The target was a phosphoadenosine phosphosulfate reductase family protein from Enterobacteriaceae.

Target sequence: MSDTLLTEKILTGENVLRAAIARIEWIFETFPSVCLSFSGGKDSTVLFHLVAEVARRRKRHFSVLFIDWEAQYRCTIEHIQKMREMYHDVTETFYWVELP

Starting minibinder sequence: DEEEEKFLREIRRYSRALRRLLLLVFAELRGNPDSLAPNGDVVAFIGFYRDDDGSLSLAQIDYDKKTKKFRITEERLSSN

In silico complex, binder last:
Amino acid sequence: MSDTLLTEKILTGENVLRAAIARIEWIFETFPSVCLSFSGGKDSTVLFHLVAEVARRRKRHFSVLFIDWEAQYRCTIEHIQKMREMYHDVTETFYWVELP
Amino acid sequence: DEEEEKFLREIRRYSRALRRLLLLVFAELRGNPDSLAPNGDVVAFIGFYRDDDGSLSLAQIDYDKKTKKFRITEERLSSN
């Protein structure tokens, strides 16, 4: 694998993460309350991790709104409970919304 | 209601997927504002949104609990 190709993959992924983290930092600086929309999918799980890590560094808390876009299987429920347990130190409210 | 009509007008420019997310968040903020925003009068509600073309954005609703006014922003994080 060429160094150029590997570097391009790292920079692209790192740039996305850096942009997301910078926006999240600004949001915590700007707003007294922050609420995360969480669906349990891959993208929302990445966002949850990023928001939680910034919250820990800034000694802040945030609320989570779980939106059940589809009727959840038990394995998805276990994933959500694991996320809640993992980040209970930085989450204040974990609110569950079901869609018809 | 005047604020709901304003919200519905403002979200028309977004894709179907993002409009659905914004509608759900708006309904929850109107119904449970103190639960979702326990600190202060202003809350930022955030979520990742991915378009049909694979583009990733961070969508945000700012809501002021006293004035009941909102602002919607979207920042594209990646492009396809």
């Amino acid at each position: 694998m060429s160094d150029t190709l590997l570097t391009e993959k790292i920079l692209t992924g790192e740039n996305v993460l850096r942009a997301a983290i910078a926006r999240i930092e600004w949001i915590f600086e700007t707003f007294p309350s922050v609420c995360l929309s969480f669906s349990g999918g891959k993208d929302s799980t990445v966002l949850f991790h990023l928001v939680a890590e910034v919250a820990r560094r800034r000694k802040r808390h945030f609320s989570v709104l779980f939106i059940d876009w589809e009727a959840q299987y038990r394995c998805t429920i276990e994933h959500i409970q694991k996320m809640r347990e993992m980040y209970h130190d930085v989450t204040e409210t974990f609110y569950w919304v079901e869609l018809p | 209601d005047e604020e709901e009509e304003k919200f519905l007008r403002e979200i028309r420019r977004y894709s179907r997927a993002l409009r659905r997310l914004l509608l759900l968040v708006f309904a929850e903020l109107r119904g449970n504002p103190d639960s979702l925003a326990p600190n202060g009068d202003v809350v930022a509600f955030i979520g990742f949104y991915r378009d049909d073309d694979g583009s990733l954005s961070l969508a945000q609703i700012d809501y002021d609990k006293k004035t009941k006014k909102f602002r919607i922003t979207e920042e594209r994080l990646s492009s396809n």

The structures and binding effects described here all came from prediction, not measurement.

The first candidate swapped glutamate 75 to glycine and leucine 77 to lysine in the binder's third strand. Glu75 had formed a salt bridge with target Arg23, and Leu77 had rested on target Ala19 and Ala20. The pair made for a far worse predicted binder, with no reliable placement on the target. Losing a charge pair and a nonpolar contact together may have unseated the strand.

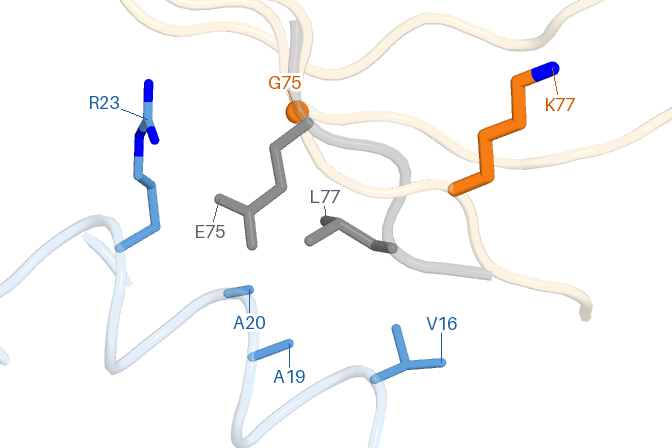
Gly75 and Lys77 overlaid on the parent pose near target Ala19, Ala20 and Arg23, with old side chains gray, new ones orange and target residues blue. Each close-up shows one of several predicted models, with close polar atoms joined by dashes; the text follows the consensus of the predictions, so the two can differ.

In the binder's second helix, leucine 24 went to alanine and alanine 27 to arginine. Leu24 had touched target Ile67, Trp69 and Leu99; Ala27 had no consistent partner. Predicted affinity rose, and both swaps entered the parent sequence. The binder shifted, with Ala24 still against Ile67 and Leu99 and Arg27 hydrogen-bonded to the backbone of target Glu98. The smaller residue may have let the helix settle closer.

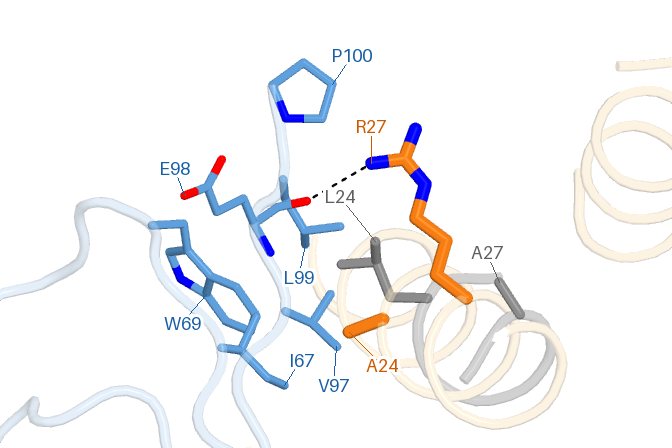
Leucine 24 to alanine and alanine 27 to arginine, near target Ile67, Glu98 and Leu99.

Phenylalanine 45 to isoleucine and glycine 47 to valine altered the binder's first strand. Phe45 had lain against target Cys35 and Leu65, while Gly47 grazed target Ser37 and Leu47. The prediction was strongly affinity-reducing, and no dependable bound structure emerged. Valine may have lacked room, or the aromatic ring may have been needed.

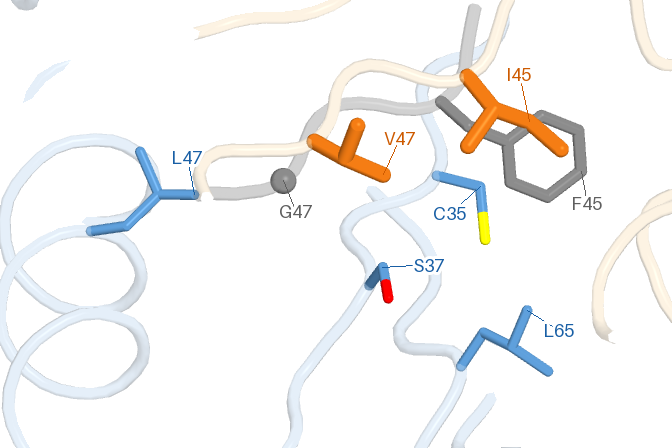
Phenylalanine 45 to isoleucine and glycine 47 to valine, near target Cys35, Ser37, Leu47 and Leu65.

Binder glutamate 75, the salt-bridge partner of target Arg23, was swapped alone to phenylalanine. Checked computationally, it looked like an upgrade and was carried forward. The ring lay against Arg23, and binder Leu77 regained target Ala20. A broad, flat contact apparently suited this arginine better than an opposite charge.

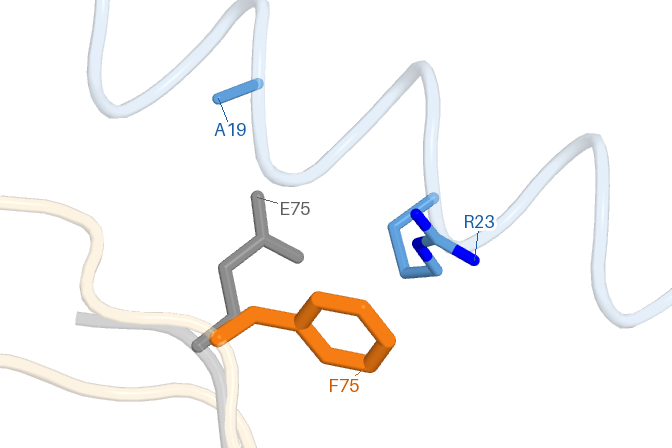
Glutamate 75 to phenylalanine, beside target Ala19 and Arg23.

The next candidate took that phenylalanine 75, resting on target Arg23, to tyrosine. The binder was predicted to hold about as tightly, so the parent kept phenylalanine. Tyrosine preserved the contact and added a hydrogen bond to Arg23, suggesting that the ring supplied most of the benefit.

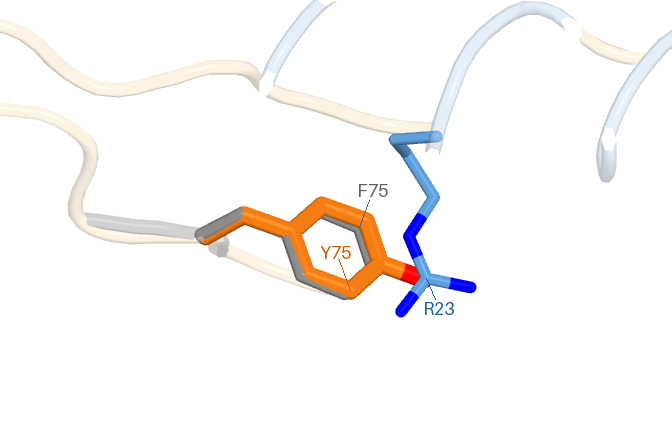
Phenylalanine 75 to tyrosine, beside target Arg23.

Alanine 24 to aspartate in the binder's second helix came with alanine 37 to glutamate in a loop. Ala24 had sat against target Ile67 and Leu99, and Ala37 only brushed target Ser33. Under these swaps, the modelled interface became much weaker. Asp24 lost Leu99, and binder Leu23 and Arg27 lost contacts too. Glu37 stayed peripheral, so a charge in the nonpolar patch was the likelier cause.

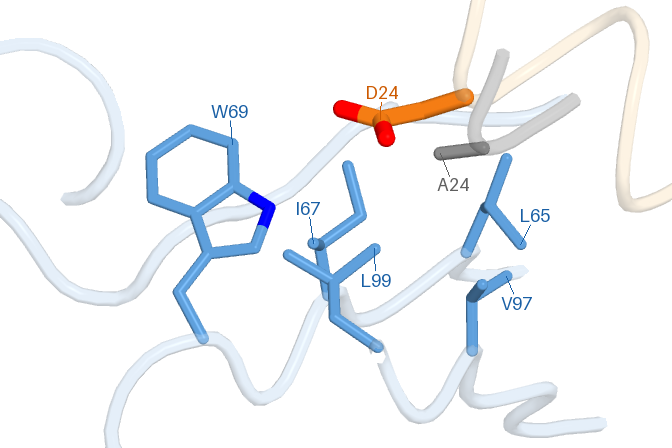
Alanine 24 to aspartate, among target Ile67, Val97 and Leu99.

Arginine 50 went to isoleucine in the binder's first strand, and serine 78 to aspartate in its third. Arg50 had made a salt bridge with target Asp43; Ser78 scarcely reached target Val16. Against the target, this made for a much poorer predicted binder. Ile50 hardly met Asp43 and Asp78 remained marginal, pointing to the lost charge pair, though neither swap was tested alone.

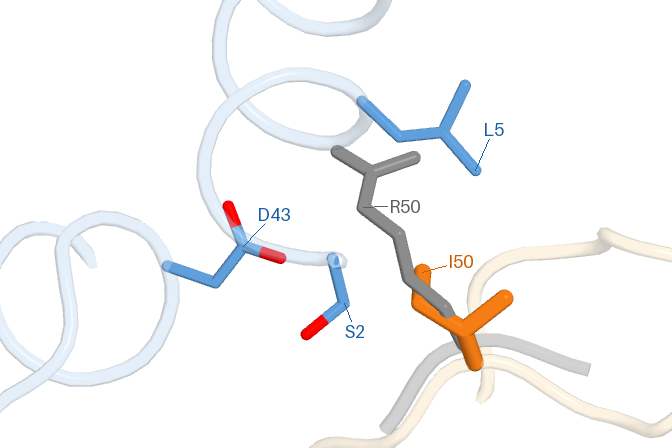
Arginine 50 to isoleucine, with target Ser2, Leu5 and Asp43.

Another candidate combined aspartate 62 to glutamate, in the binder's second strand, with phenylalanine 75 to tyrosine. The old residues had touched target Phe31 and Arg23, respectively. Relative to the parent sequence, computed affinity was essentially level, and neither swap was kept. Both contacts survived, as might be expected of such similar side chains.

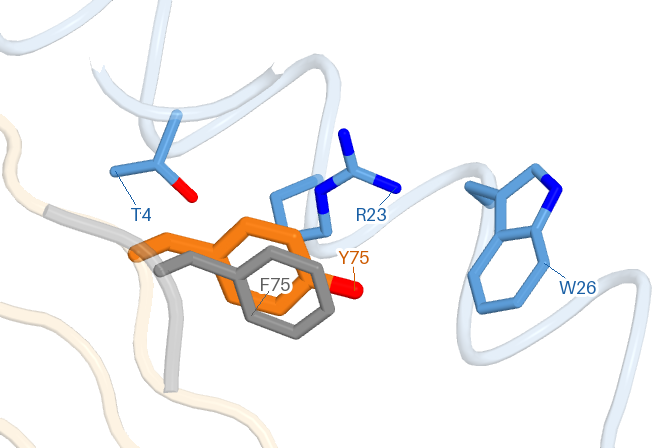
Phenylalanine 75 to tyrosine, with target Thr4, Arg23 and Trp26.

In the binder's third strand, arginine 71 became methionine and phenylalanine 75 became lysine. Arg71 had skimmed target Phe31, and Phe75 had covered target Arg23. The pair was predicted to be sharply affinity-reducing. Met71 found no lasting partner, and Lys75 made only glancing contact with target Ala19 and Arg23. Replacing the ring with a positive charge beside arginine plausibly caused repulsion.

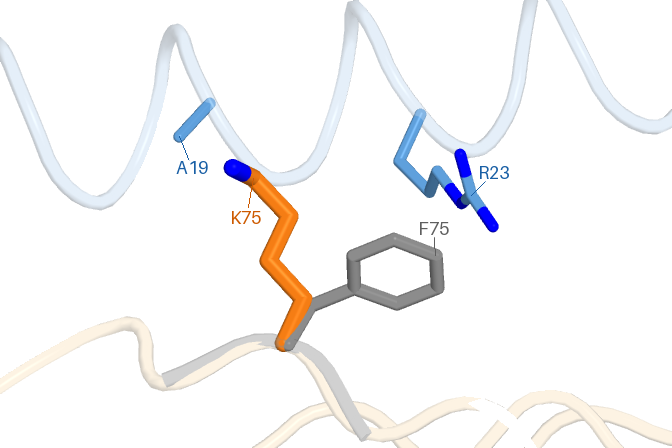
Phenylalanine 75 to lysine, near target Ala19 and Arg23.

Isoleucine 46 to tyrosine and leucine 56 to threonine changed the binder's first and second strands. Ile46 had nestled among target Ile27, Leu36 and Val51 while its backbone paired with target Cys35 and Ser37. Leu56 had lightly touched target Val16 and Asp43. In the model this looked like a severe downgrade, without a trustworthy docked arrangement. Tyrosine was probably too large and polar for the pocket, although Thr56 may have contributed.

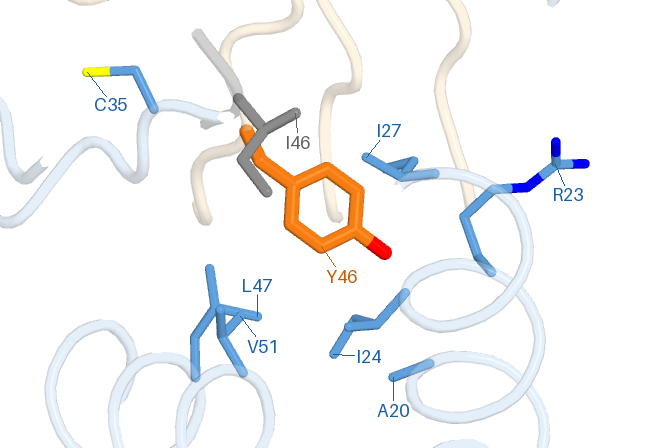
Isoleucine 46 to tyrosine, among target Ile27, Cys35, Leu47 and Val51.

Binder arginine 50, paired with target Asp43, went to histidine, while phenylalanine 75, against target Arg23, went to asparagine. This was expected to leave the binder holding far less tightly. His50 hydrogen-bonded to Asp43, and Asn75 scarcely reached Arg23. A mostly neutral histidine and a small amide were likely poor substitutes for the salt bridge and the ring.

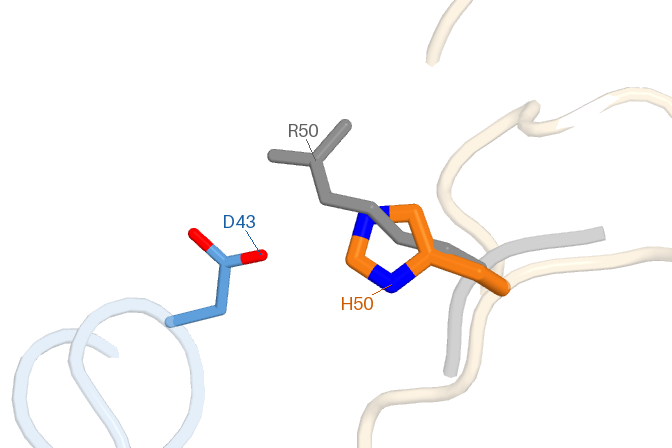
Arginine 50 to histidine, beside target Asp43.

Glycine 31 to arginine in the binder's second helix accompanied phenylalanine 48 to isoleucine in its first strand. Gly31 had lacked a stable contact; Phe48 had touched target Ala20, Asp43 and Leu47. The predicted interface became stronger, and both swaps joined the parent sequence. Arg31 hydrogen-bonded to the backbone of target Trp96, while Ile48 fitted against target Asp43, Ser44 and Leu47. The new bond, the more compact side chain or both could have helped.

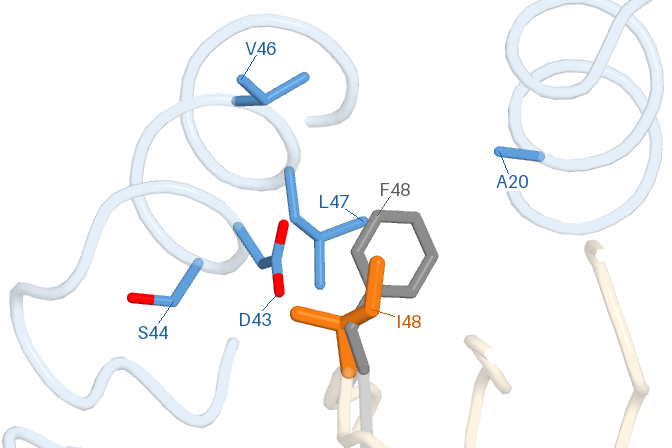
Phenylalanine 48 to isoleucine, near target Ala20, Asp43, Ser44 and Leu47.

Binder aspartate 62, which lay against target Phe31, was then swapped to glutamate alone. That made for a practically unchanged predicted binder, and aspartate stayed. Glu62 still met Phe31, so the extra length seemed to offer little.

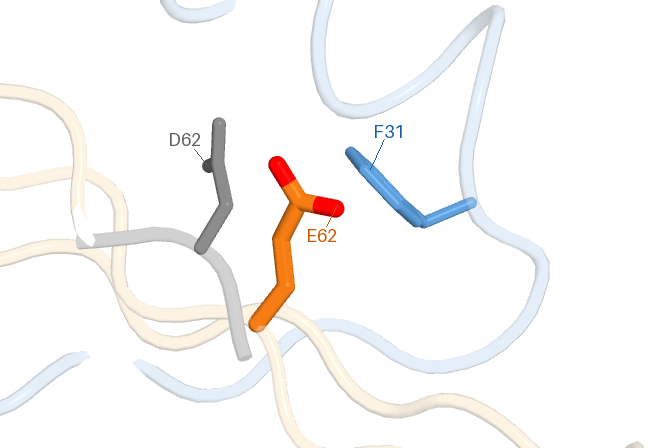
Aspartate 62 to glutamate, beside target Phe31.

Leucine 21 to isoleucine changed a residue of the binder's second helix that had only grazed target Ser37 and Ile67. Predicted affinity was neither appreciably raised nor lowered, and the parent stood. Ile21 made fuller contact with Ile67, apparently too small a gain to matter alone.

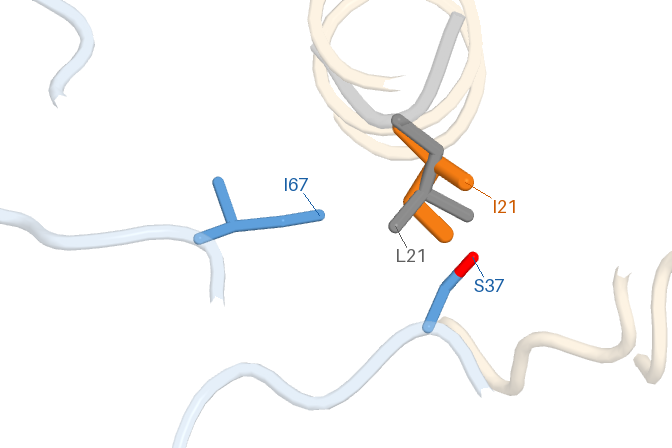
Leucine 21 to isoleucine, near target Ser37 and Ile67.

Leucine 21 to isoleucine returned alongside glutamate 28 to leucine in the same helix, where Glu28 had leaned on target Leu65 and Tyr95. The prediction was affinity-enhancing, and both swaps were carried forward. Ile21 again met target Ile67, and Leu28 kept the glutamate's partners. Since Ile21 alone had been neutral, the gain probably came from giving that hydrophobic surface an uncharged leucine, perhaps with help from Ile21.

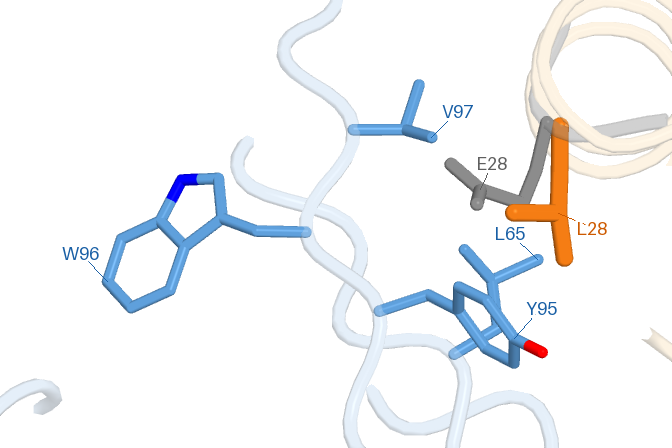
Glutamate 28 to leucine, near target Leu65, Tyr95 and Val97.

On the binder's second strand, glutamine 60, which touched target Ile27, went to isoleucine. Checked computationally, it looked like a wash and was not retained. Ile60 reached target Trp26 as well as Ile27; the contacts did not explain why this brought no benefit.

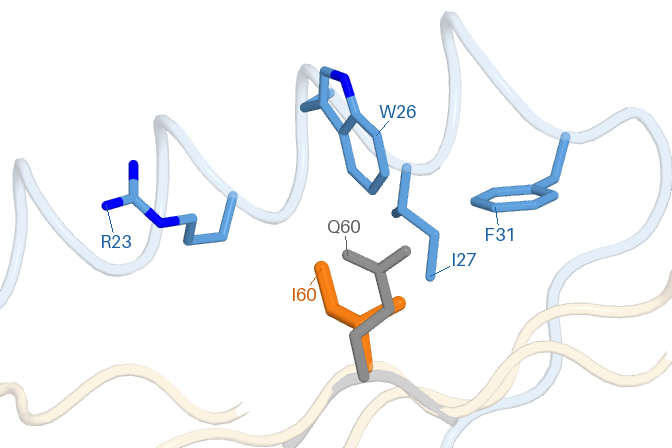
Glutamine 60 to isoleucine, near target Trp26 and Ile27.

Alanine 24 went back to leucine in the binder's helix, and isoleucine 48 to glutamate in its first strand. Ala24 had touched target Ile67 and Leu99, and Ile48 had met target Asp43, Ser44 and Leu47. The binder was predicted to hold much less tightly. Its pose moved and Leu24 lacked the Leu99 contact, while Glu48 hydrogen-bonded to Ser44 but lost Leu47. Crowding under the helix and an acid beside Asp43 were both plausible causes.

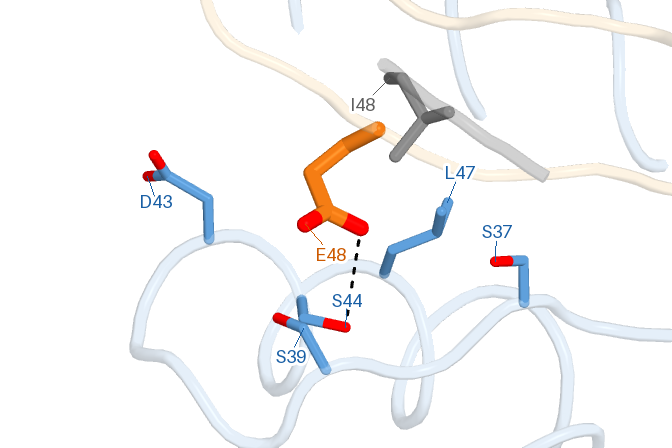
Isoleucine 48 to glutamate, near target Asp43, Ser44 and Leu47.

Binder leucine 28 became isoleucine, and asparagine 32, in the following loop, became aspartate. Both had touched target Tyr95, and Leu28 also target Leu65. The modelled interface was about as strong as before, leaving the parent in place. Those contacts persisted and Ile28 added target Val97, suggesting that either aliphatic shape suited the patch.

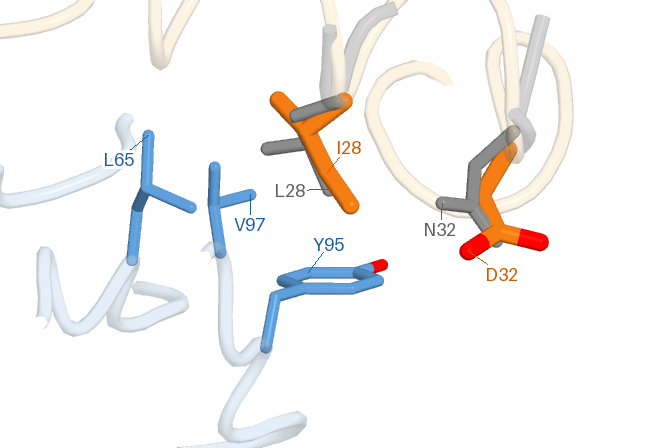
Leucine 28 to isoleucine and asparagine 32 to aspartate, near target Leu65, Tyr95 and Val97.

Alanine 37 to proline in the binder's loop came with alanine 44 to valine in its first strand. Ala37 had brushed target Ser33; Ala44 had touched target Phe31 and paired with the backbone of target Ser33 and Cys35. The predicted binder was about equal to the parent, and neither swap was adopted. Pro37 rested on Ser33, and Val44 added target Ile27 with the pairing intact. Contacts lost at target Ile67 and Tyr95 may have offset these gains.

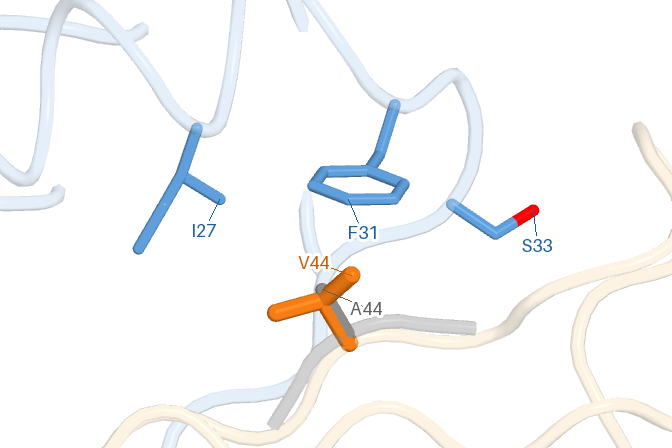
Alanine 44 to valine, near target Ile27, Phe31 and Ser33.

The best design overall carried Ile21, Ala24, Arg27, Leu28, Arg31, Ile48 and Phe75. It was predicted to bind far better than the start, with a confidently modelled interface.

Final sequence: DEEEEKFLREIRRYSRALRRILLAVFRLLRRNPDSLAPNGDVVAFIGIYRDDDGSLSLAQIDYDKKTKKFRITEFRLSSN

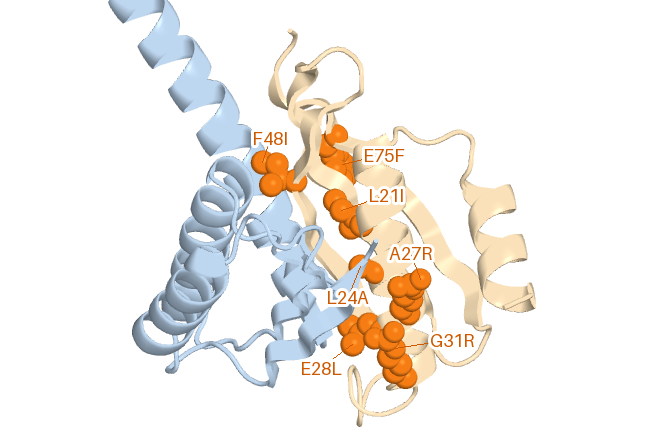
The final complex, with the target pale blue, the binder pale orange and side chains that differ from the start as orange spheres.

The predictions favored a binder whose first strand paired, through the backbone of positions 44 and 46, with target Ser33, Cys35 and Ser37. Along that strand they favored keeping Phe45 and Gly47, with aliphatic side chains at 46 and 48 against target Leu47 and arginine at 50 opposite target Asp43. Target Arg23 was best served by an aromatic ring at binder position 75, either phenylalanine or tyrosine.

On the binder's helix, the preferred combination was a small residue at 24 against target Ile67 and Leu99, arginine at 27 reaching the backbone of target Glu98, and leucine or isoleucine at 28 over target Leu65 and Tyr95. The case for binder Arg31 was less clear, since it was never isolated and its hydrogen bond was not among the final contacts. Binder positions 21, 44, 60 and 62 tolerated modest changes.

The features to avoid, each seen only in paired swaps, were acids at binder positions 24 or 48, added bulk at 24, 46 or 47, loss of Arg50, and glycine, lysine or asparagine at 75.